# Editing a nanobody against an IrrE-like domain

The surface this nanobody covers has two characters. A stretch of β-strands offers leucines and a tyrosine to pack against, while neighbouring helices and loops present histidines, a phenylalanine and acidic side chains. It belongs to an IrrE N-terminal-like domain-containing protein from Erysipelotrichaceae.

Target sequence: MGFEDFCRQNNICVTRCCLPKTTKGLCYLLEDTYYVLLNWNYSIEVNKQSLKHELIHILKNHFNTDISSEDDCEKEVDMIMPYADQYLQDYGINME

Starting nanobody: QVQLQESGGGSVQAGGSLRLSCVASGSDDIIVSFDWYRQAPGKQRELVAGIDILGRTTYGDFVKGRFTISRDNAKNTVYLQMDSLKPEDTAVYYCAAIYRISPRRLEDYWGHGTQVTVSS

Co-folded model of the target and the binder:
Amino acid sequence: MGFEDFCRQNNICVTRCCLPKTTKGLCYLLEDTYYVLLNWNYSIEVNKQSLKHELIHILKNHFNTDISSEDDCEKEVDMIMPYADQYLQDYGINME
Amino acid sequence: QVQLQESGGGSVQAGGSLRLSCVASGSDDIIVSFDWYRQAPGKQRELVAGIDILGRTTYGDFVKGRFTISRDNAKNTVYLQMDSLKPEDTAVYYCAAIYRISPRRLEDYWGHGTQVTVSS
Repeated sequence: MGFEDFCRQNNICVTRCCLPKTTKGLCYLLEDTYYVLLNWNYSIEVNKQSLKHELIHILKNHFNTDISSEDDCEKEVDMIMPYADQYLQDYGINME
Repeated sequence: QVQLQESGGGSVQAGGSLRLSCVASGSDDIIVSFDWYRQAPGKQRELVAGIDILGRTTYGDFVKGRFTISRDNAKNTVYLQMDSLKPEDTAVYYCAAIYRISPRRLEDYWGHGTQVTVSS
């Protein structure tokens, strides 16, 4: 499954836009759509890392739980990030 | 404390225009969306217009091109330009803002509303 098809099937909108200087990227869930905003003032490489980070949060269902703490969610993603490409590929997502 | 302050309401004759403003203050969190709602006596509150952080807009079907929403992100302000007003537009107009209060949580806040009255 290609990246664009994955996003379409999962209601994920990815956009580069102007964000505060200290914000590399962010994600929010609104009305069943995931909005992944990437700061266009950062490099493509930084944007790719931010995108992978937010996609892992989505795949781990971190936006639809009211039990897990923000800190626990971030720790889980941090453990996956060194292997993010393989993790995403296992879901059929090719970030190449 | 987040506060939303509407202004620009009042009385106007049919065919006239009003410009509503709403200033959001009290938080540095990112505002992902501003909306205008209205409620007439005995009716349900209904969406008039919305604008997201990317500038994308949505309008209620009854608007039919008569109203224009815009936002000024530097001032945390949303505007509603209302033209060709009809008596049916008489209502209390509410500003709402959706804040991203943490990395995975949104919270909405509402103003107290401003009265718009359109006379024949």

However plausible they look, all structures and binding effects here are computed, not measured. Numbering runs sequentially along each chain rather than following an antibody scheme.

At the start, the binder's I30 and V32 in CDR1 rest on target P20 and Y28, and L54 in CDR2 lies against the strands. CDR3 spans both parts of the surface. Each mutant is made from, and compared with, the best design so far, called the template. Edits always name binder residues.

## I98→V, R104→A and R105→N

How do I98→V, R104→A and R105→N in CDR3 affect recognition? Predicted recognition suffers badly. In the template, R104 forms salt bridges with target E70 and E74, hydrogen-bonds to H57 and lies against H57, H62 and F63. Binder I98 and R105 only graze the target. The mutant has no reliable pose, and losing R104's long, charged side chain is a plausible but unisolated cause.

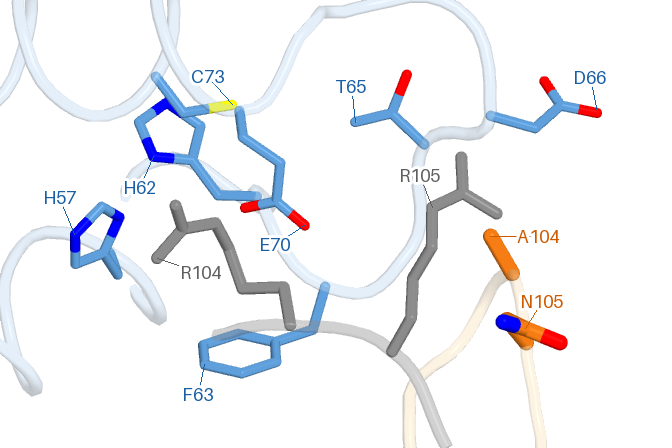
R104→A and R105→N laid onto the template's pose near target H57, F63 and E70, with old side chains gray, new ones orange and target residues blue. Dashes in these pictures mark polar contacts in a single prediction; a bond that most other predictions lack is treated as absent in the text.

## L54→F and S102→K

How does the mutant with L54→F and S102→K fare? Far worse, in the prediction. L54 normally nestles against target T15, C17 and L37, while S102 in CDR3 hydrogen-bonds to target E70. Both replacements are bulkier, but without a trustworthy structure neither can be singled out.

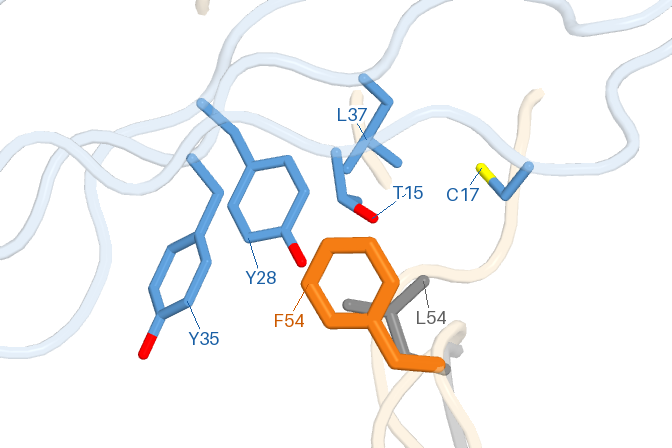
L54→F beside target T15, C17 and L37.

## R100→I and R104→T

Tighter or looser after R100→I and R104→T? Looser, as modelled. R100 in CDR3 leans on target L26 and hydrogen-bonds to the C27 backbone. An isoleucine side chain cannot make that bond, nor can threonine replace R104's salt bridges. Either loss could matter, and the mutant's placement is uncertain.

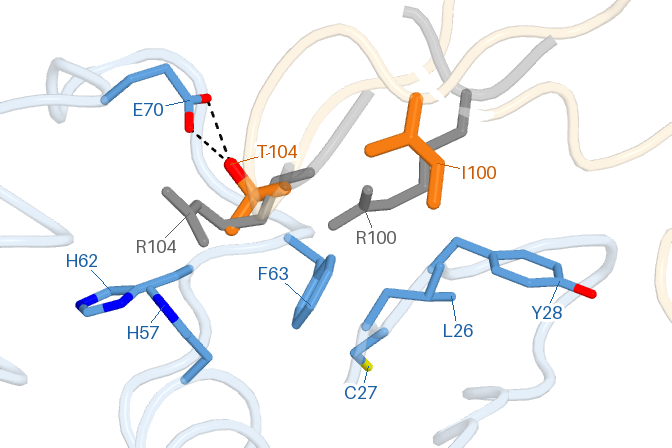
R100→I and R104→T near target L26, C27, H57 and E70.

## L106→Y

What does L106→Y do to the favourability of binding? The computed favourability falls sharply. This CDR3 leucine sits against target Y28 and L30, and with tyrosine no convincing pose emerges. The spot probably lacks room for a large, rigid ring.

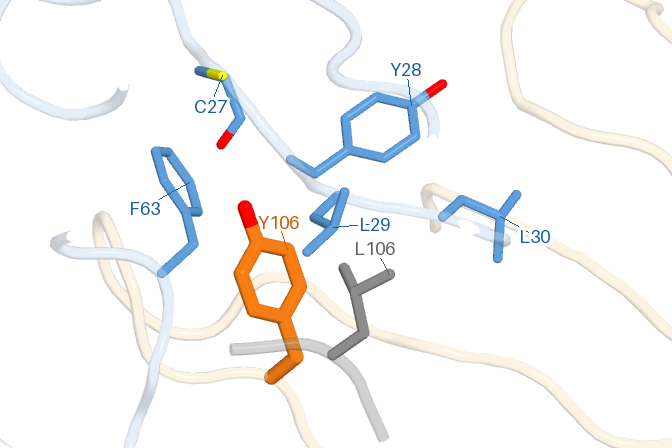
L106→Y beside target Y28 and L30.

## R56→K

How does R56→K alter the interaction? The predicted interaction is essentially unchanged. R56 in CDR2 brushes target C13, T15 and Y35, whereas lysine makes no lasting contact. Those glancing touches seem to contribute little, and the template keeps arginine.

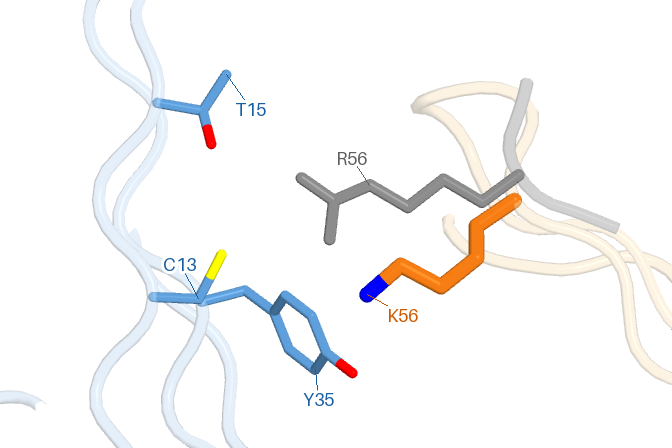
R56→K near target C13, T15 and Y35.

## L54→M and R100→Y

Should the pairing of L54→M and R100→Y be avoided? Yes, predicted binding drops. Methionine keeps target T15 and L37 but trades C17 for Y35. Tyrosine keeps target L26 and adds Y28, giving up the bond to C27. Elsewhere, binder P103 meets target F63, and R104 loses its salt bridge to target E70. The cost cannot be assigned to either edit alone.

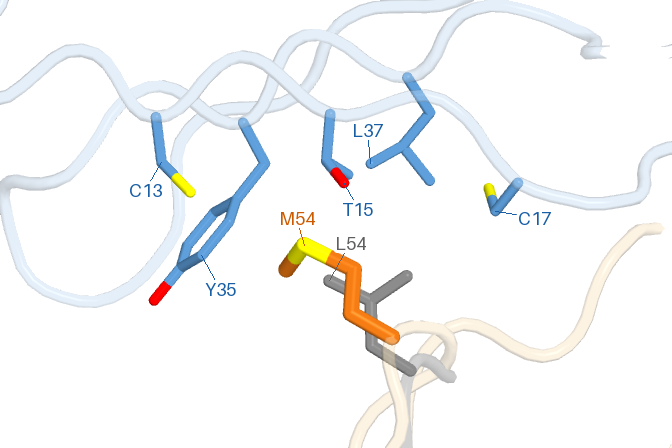
L54→M among target T15, C17, Y35 and L37.

## S33→Q, R100→Y and L106→I

What happens to recognition with S33→Q, R100→Y and L106→I? It is predicted to improve. Y100 again exchanges the bond to target C27 for packing across L26 and Y28, a surface suited to an aromatic ring. I106 keeps leucine's partners, target Y28 and L30. In CDR1, Q33 just reaches L30, where serine had no stable contact.

Binder R104 also gains hydrogen bonds to the target backbone at C27 and H62, and R105 settles against target T65. Meanwhile L54 lets go of target L37, and S102 of target E70. No edit can claim sole credit, and all three enter the template.

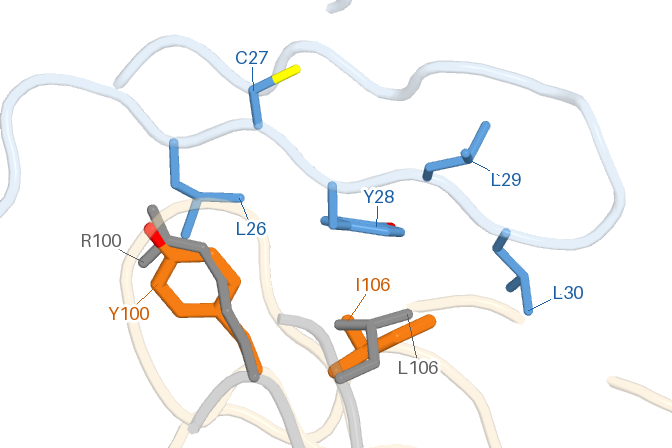
R100→Y and L106→I against target L26, Y28 and L30.

## Y100→W

How does Y100→W compare with the new template? It fares far worse in the model. Tryptophan still covers target L26 and Y28, and even adds a hydrogen bond to the C27 backbone. However, R104 loses its bond to target H62, and R105 leaves target T65. The larger ring may fit locally at the expense of the rest of CDR3.

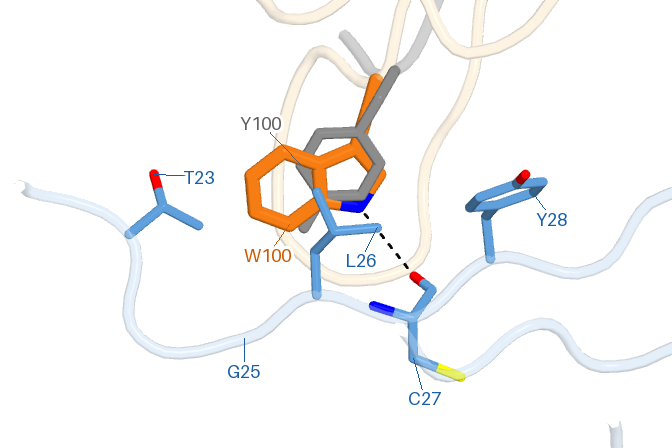
Y100→W beside target L26, C27 and Y28.

## R56→W, Y100→Q and R104→W

Do R56→W, Y100→Q and R104→W tighten or loosen binding? They are expected to loosen it greatly. The edits add bulk at the rim, take the ring away from target L26 and Y28, and remove the charge facing target E70 and E74. No dependable pose is available to separate these effects.

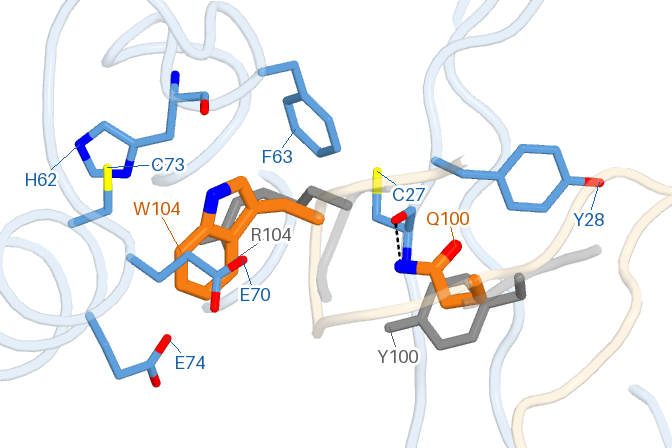
Y100→Q and R104→W near target Y28, F63, E70 and E74.

## L54→I, Y100→R and P103→A

Is binding more or less favourable with L54→I, Y100→R and P103→A? Less, by prediction. I54 retains target T15 and C17, but R100 holds only L26, and A103 merely skims target E70, where the CDR3 proline packed. Binder S102 regains its bond to E70, while R104's bonds to the target backbone and R105's contact with target T65 disappear. Losing both the aromatic ring and proline's stiffness may unsettle the loop.

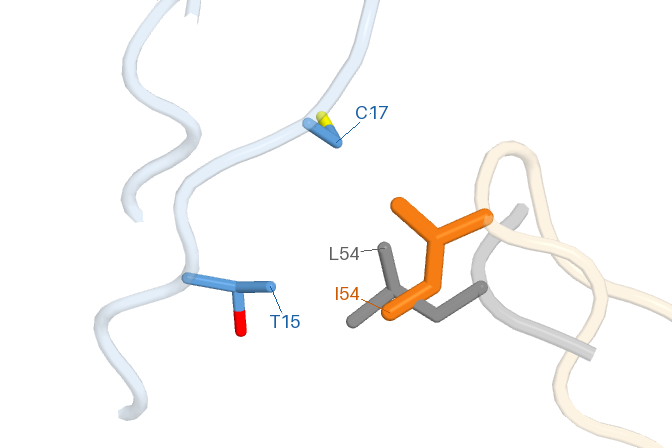
L54→I beside target T15 and C17.

## L54→M, Y100→W and R104→K

How does the interaction respond to L54→M, Y100→W and R104→K? The modelled interaction is greatly diminished, with no clear binding geometry. Lysine keeps the charge that suits target E70 and E74, but lacks arginine's flat, hydrogen-bonding head. Since Y100→W is very costly alone, this mutant cannot show whether lysine would suffice.

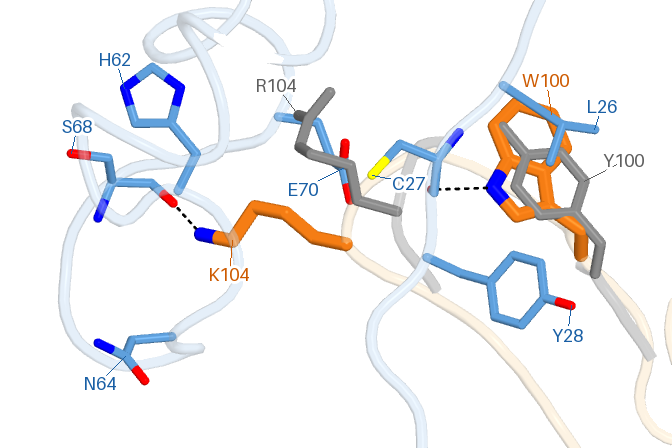
Y100→W and R104→K near target L26, Y28, H62 and E70.

## F34→D and I106→T

Are F34→D and I106→T edits to avoid? Not necessarily; together they are predicted to be about neutral. Position 34 in CDR1 has no persistent target contact before or after. The smaller, more polar T106 keeps target Y28 but loses L30, perhaps offset by new packing between binder I53 and target L37. Neither edit is kept.

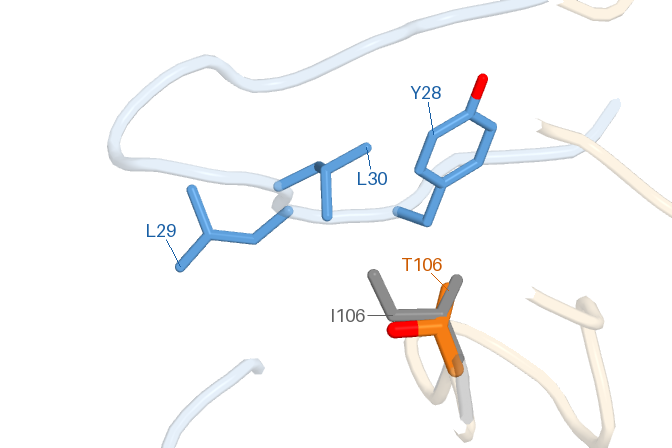
I106→T beside target Y28, L29 and L30.

## I30→L, L54→Y and P103→I

How well is the target recognised after I30→L, L54→Y and P103→I? Much less well, the prediction says. Each CDR has a packing residue replaced: I30 on target P20, L54 on target T15 and C17, and P103 on target E70. The mutant cannot be placed reliably, so crowding or a reshaped CDR3 remain guesses.

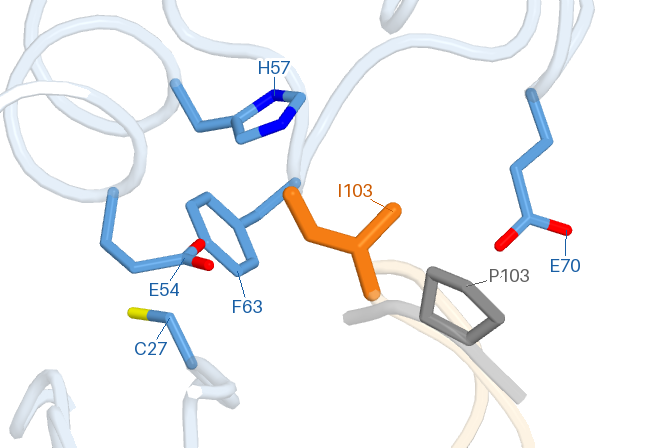
P103→I near target H57, F63 and E70.

## Y100→T

How does the Y100→T mutant fare? Worse, as computed. Threonine still touches target Y28 but no longer reaches L26, and binder R104 loses its backbone-to-backbone bond with target C27. With tryptophan also unfavourable, tyrosine seems well sized for this position.

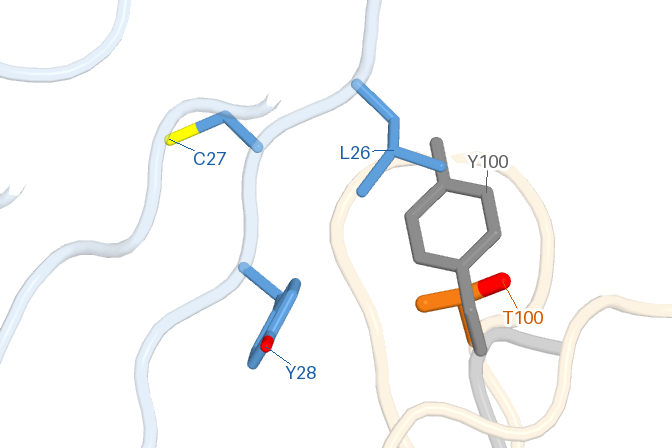
Y100→T beside target L26, C27 and Y28.

## E107→K

Tighter or looser with E107→K? Tighter, according to the prediction, and the edit joins the template. Neither side chain at this CDR3 position makes sustained contact with the target, so contacts do not explain the gain. The target is acidic overall, and reversing a negative charge may help at a distance.

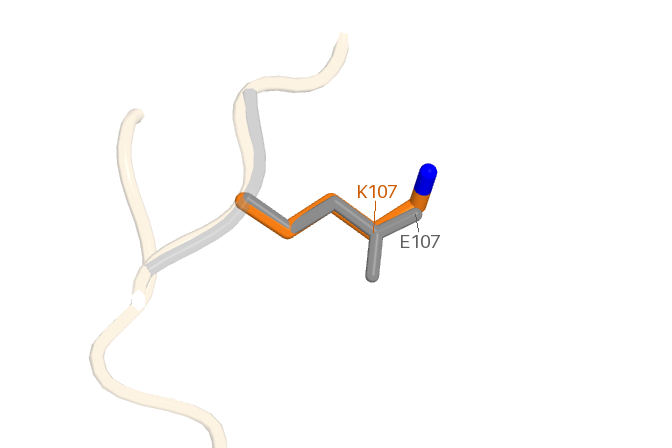
E107→K, with no target residue close enough to be drawn.

## S102→R and D108→R

Which way do S102→R and D108→R move the favourability of binding? It goes up in the model, and both CDR3 edits are kept. Neither old residue has a regular partner in the template, whereas R102 brushes target T23 and R108 grazes target L30 and E31. Binder R105 gains a hydrogen bond to the target's T65 backbone, while R104 loses its bond to target C27 and its packing against H62. Added positive charge may again help, though the two edits are not tested separately.

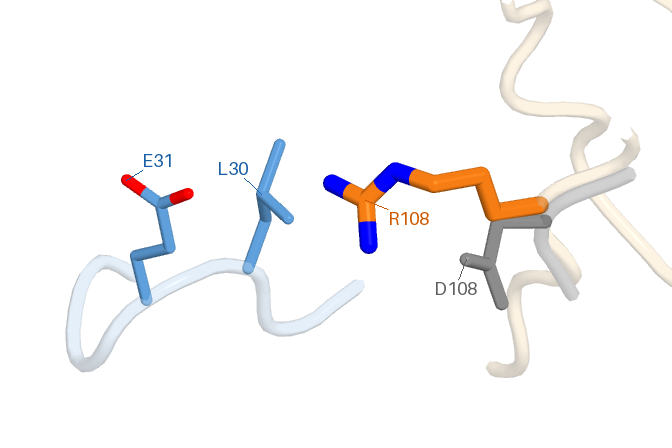
D108→R near target L30 and E31.

## What this target wants

The best design carries S33→Q, R100→Y, S102→R, L106→I, E107→K and D108→R, and is predicted to bind far better than the start, with a confidently modelled interface.

Its sequence: QVQLQESGGGSVQAGGSLRLSCVASGSDDIIVQFDWYRQAPGKQRELVAGIDILGRTTYGDFVKGRFTISRDNAKNTVYLQMDSLKPEDTAVYYCAAIYYIRPRRIKRYWGHGTQVTVSS

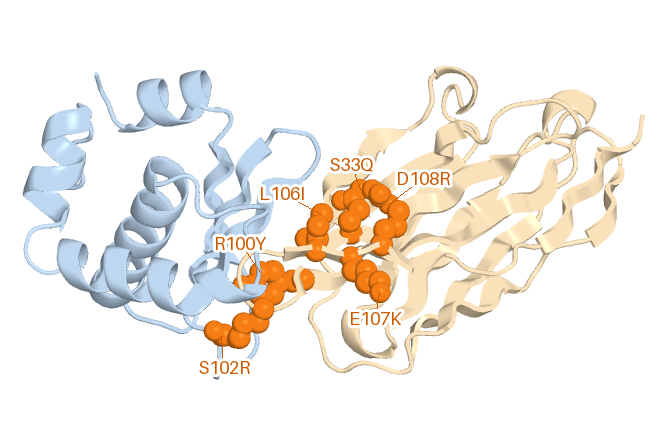
The whole complex, with the target pale blue, the binder pale orange and side chains that differ from the start as orange spheres.

The predictions favour an interface led by CDR3. Binder R104 pairs with target E70 and E74 while lying against H57 and F63. Every mutant replacing it does worse, although each carries other edits too. The same caveat applies to keeping P103 against target E70, and L54 against target T15 and C17.

Along the strands, the predictions prefer tyrosine at binder position 100, spanning target L26 and Y28, and a modest side chain such as isoleucine at 106, beside Y28 and L30. The binder's aliphatic I30, V32 and I98 complete the packing on target P20, Y28 and L30. Around the edge of CDR3, positive charge appears preferable to negative.

The clearest edits to avoid, each predicted to weaken binding on its own, are tryptophan or threonine at binder position 100 and tyrosine at 106.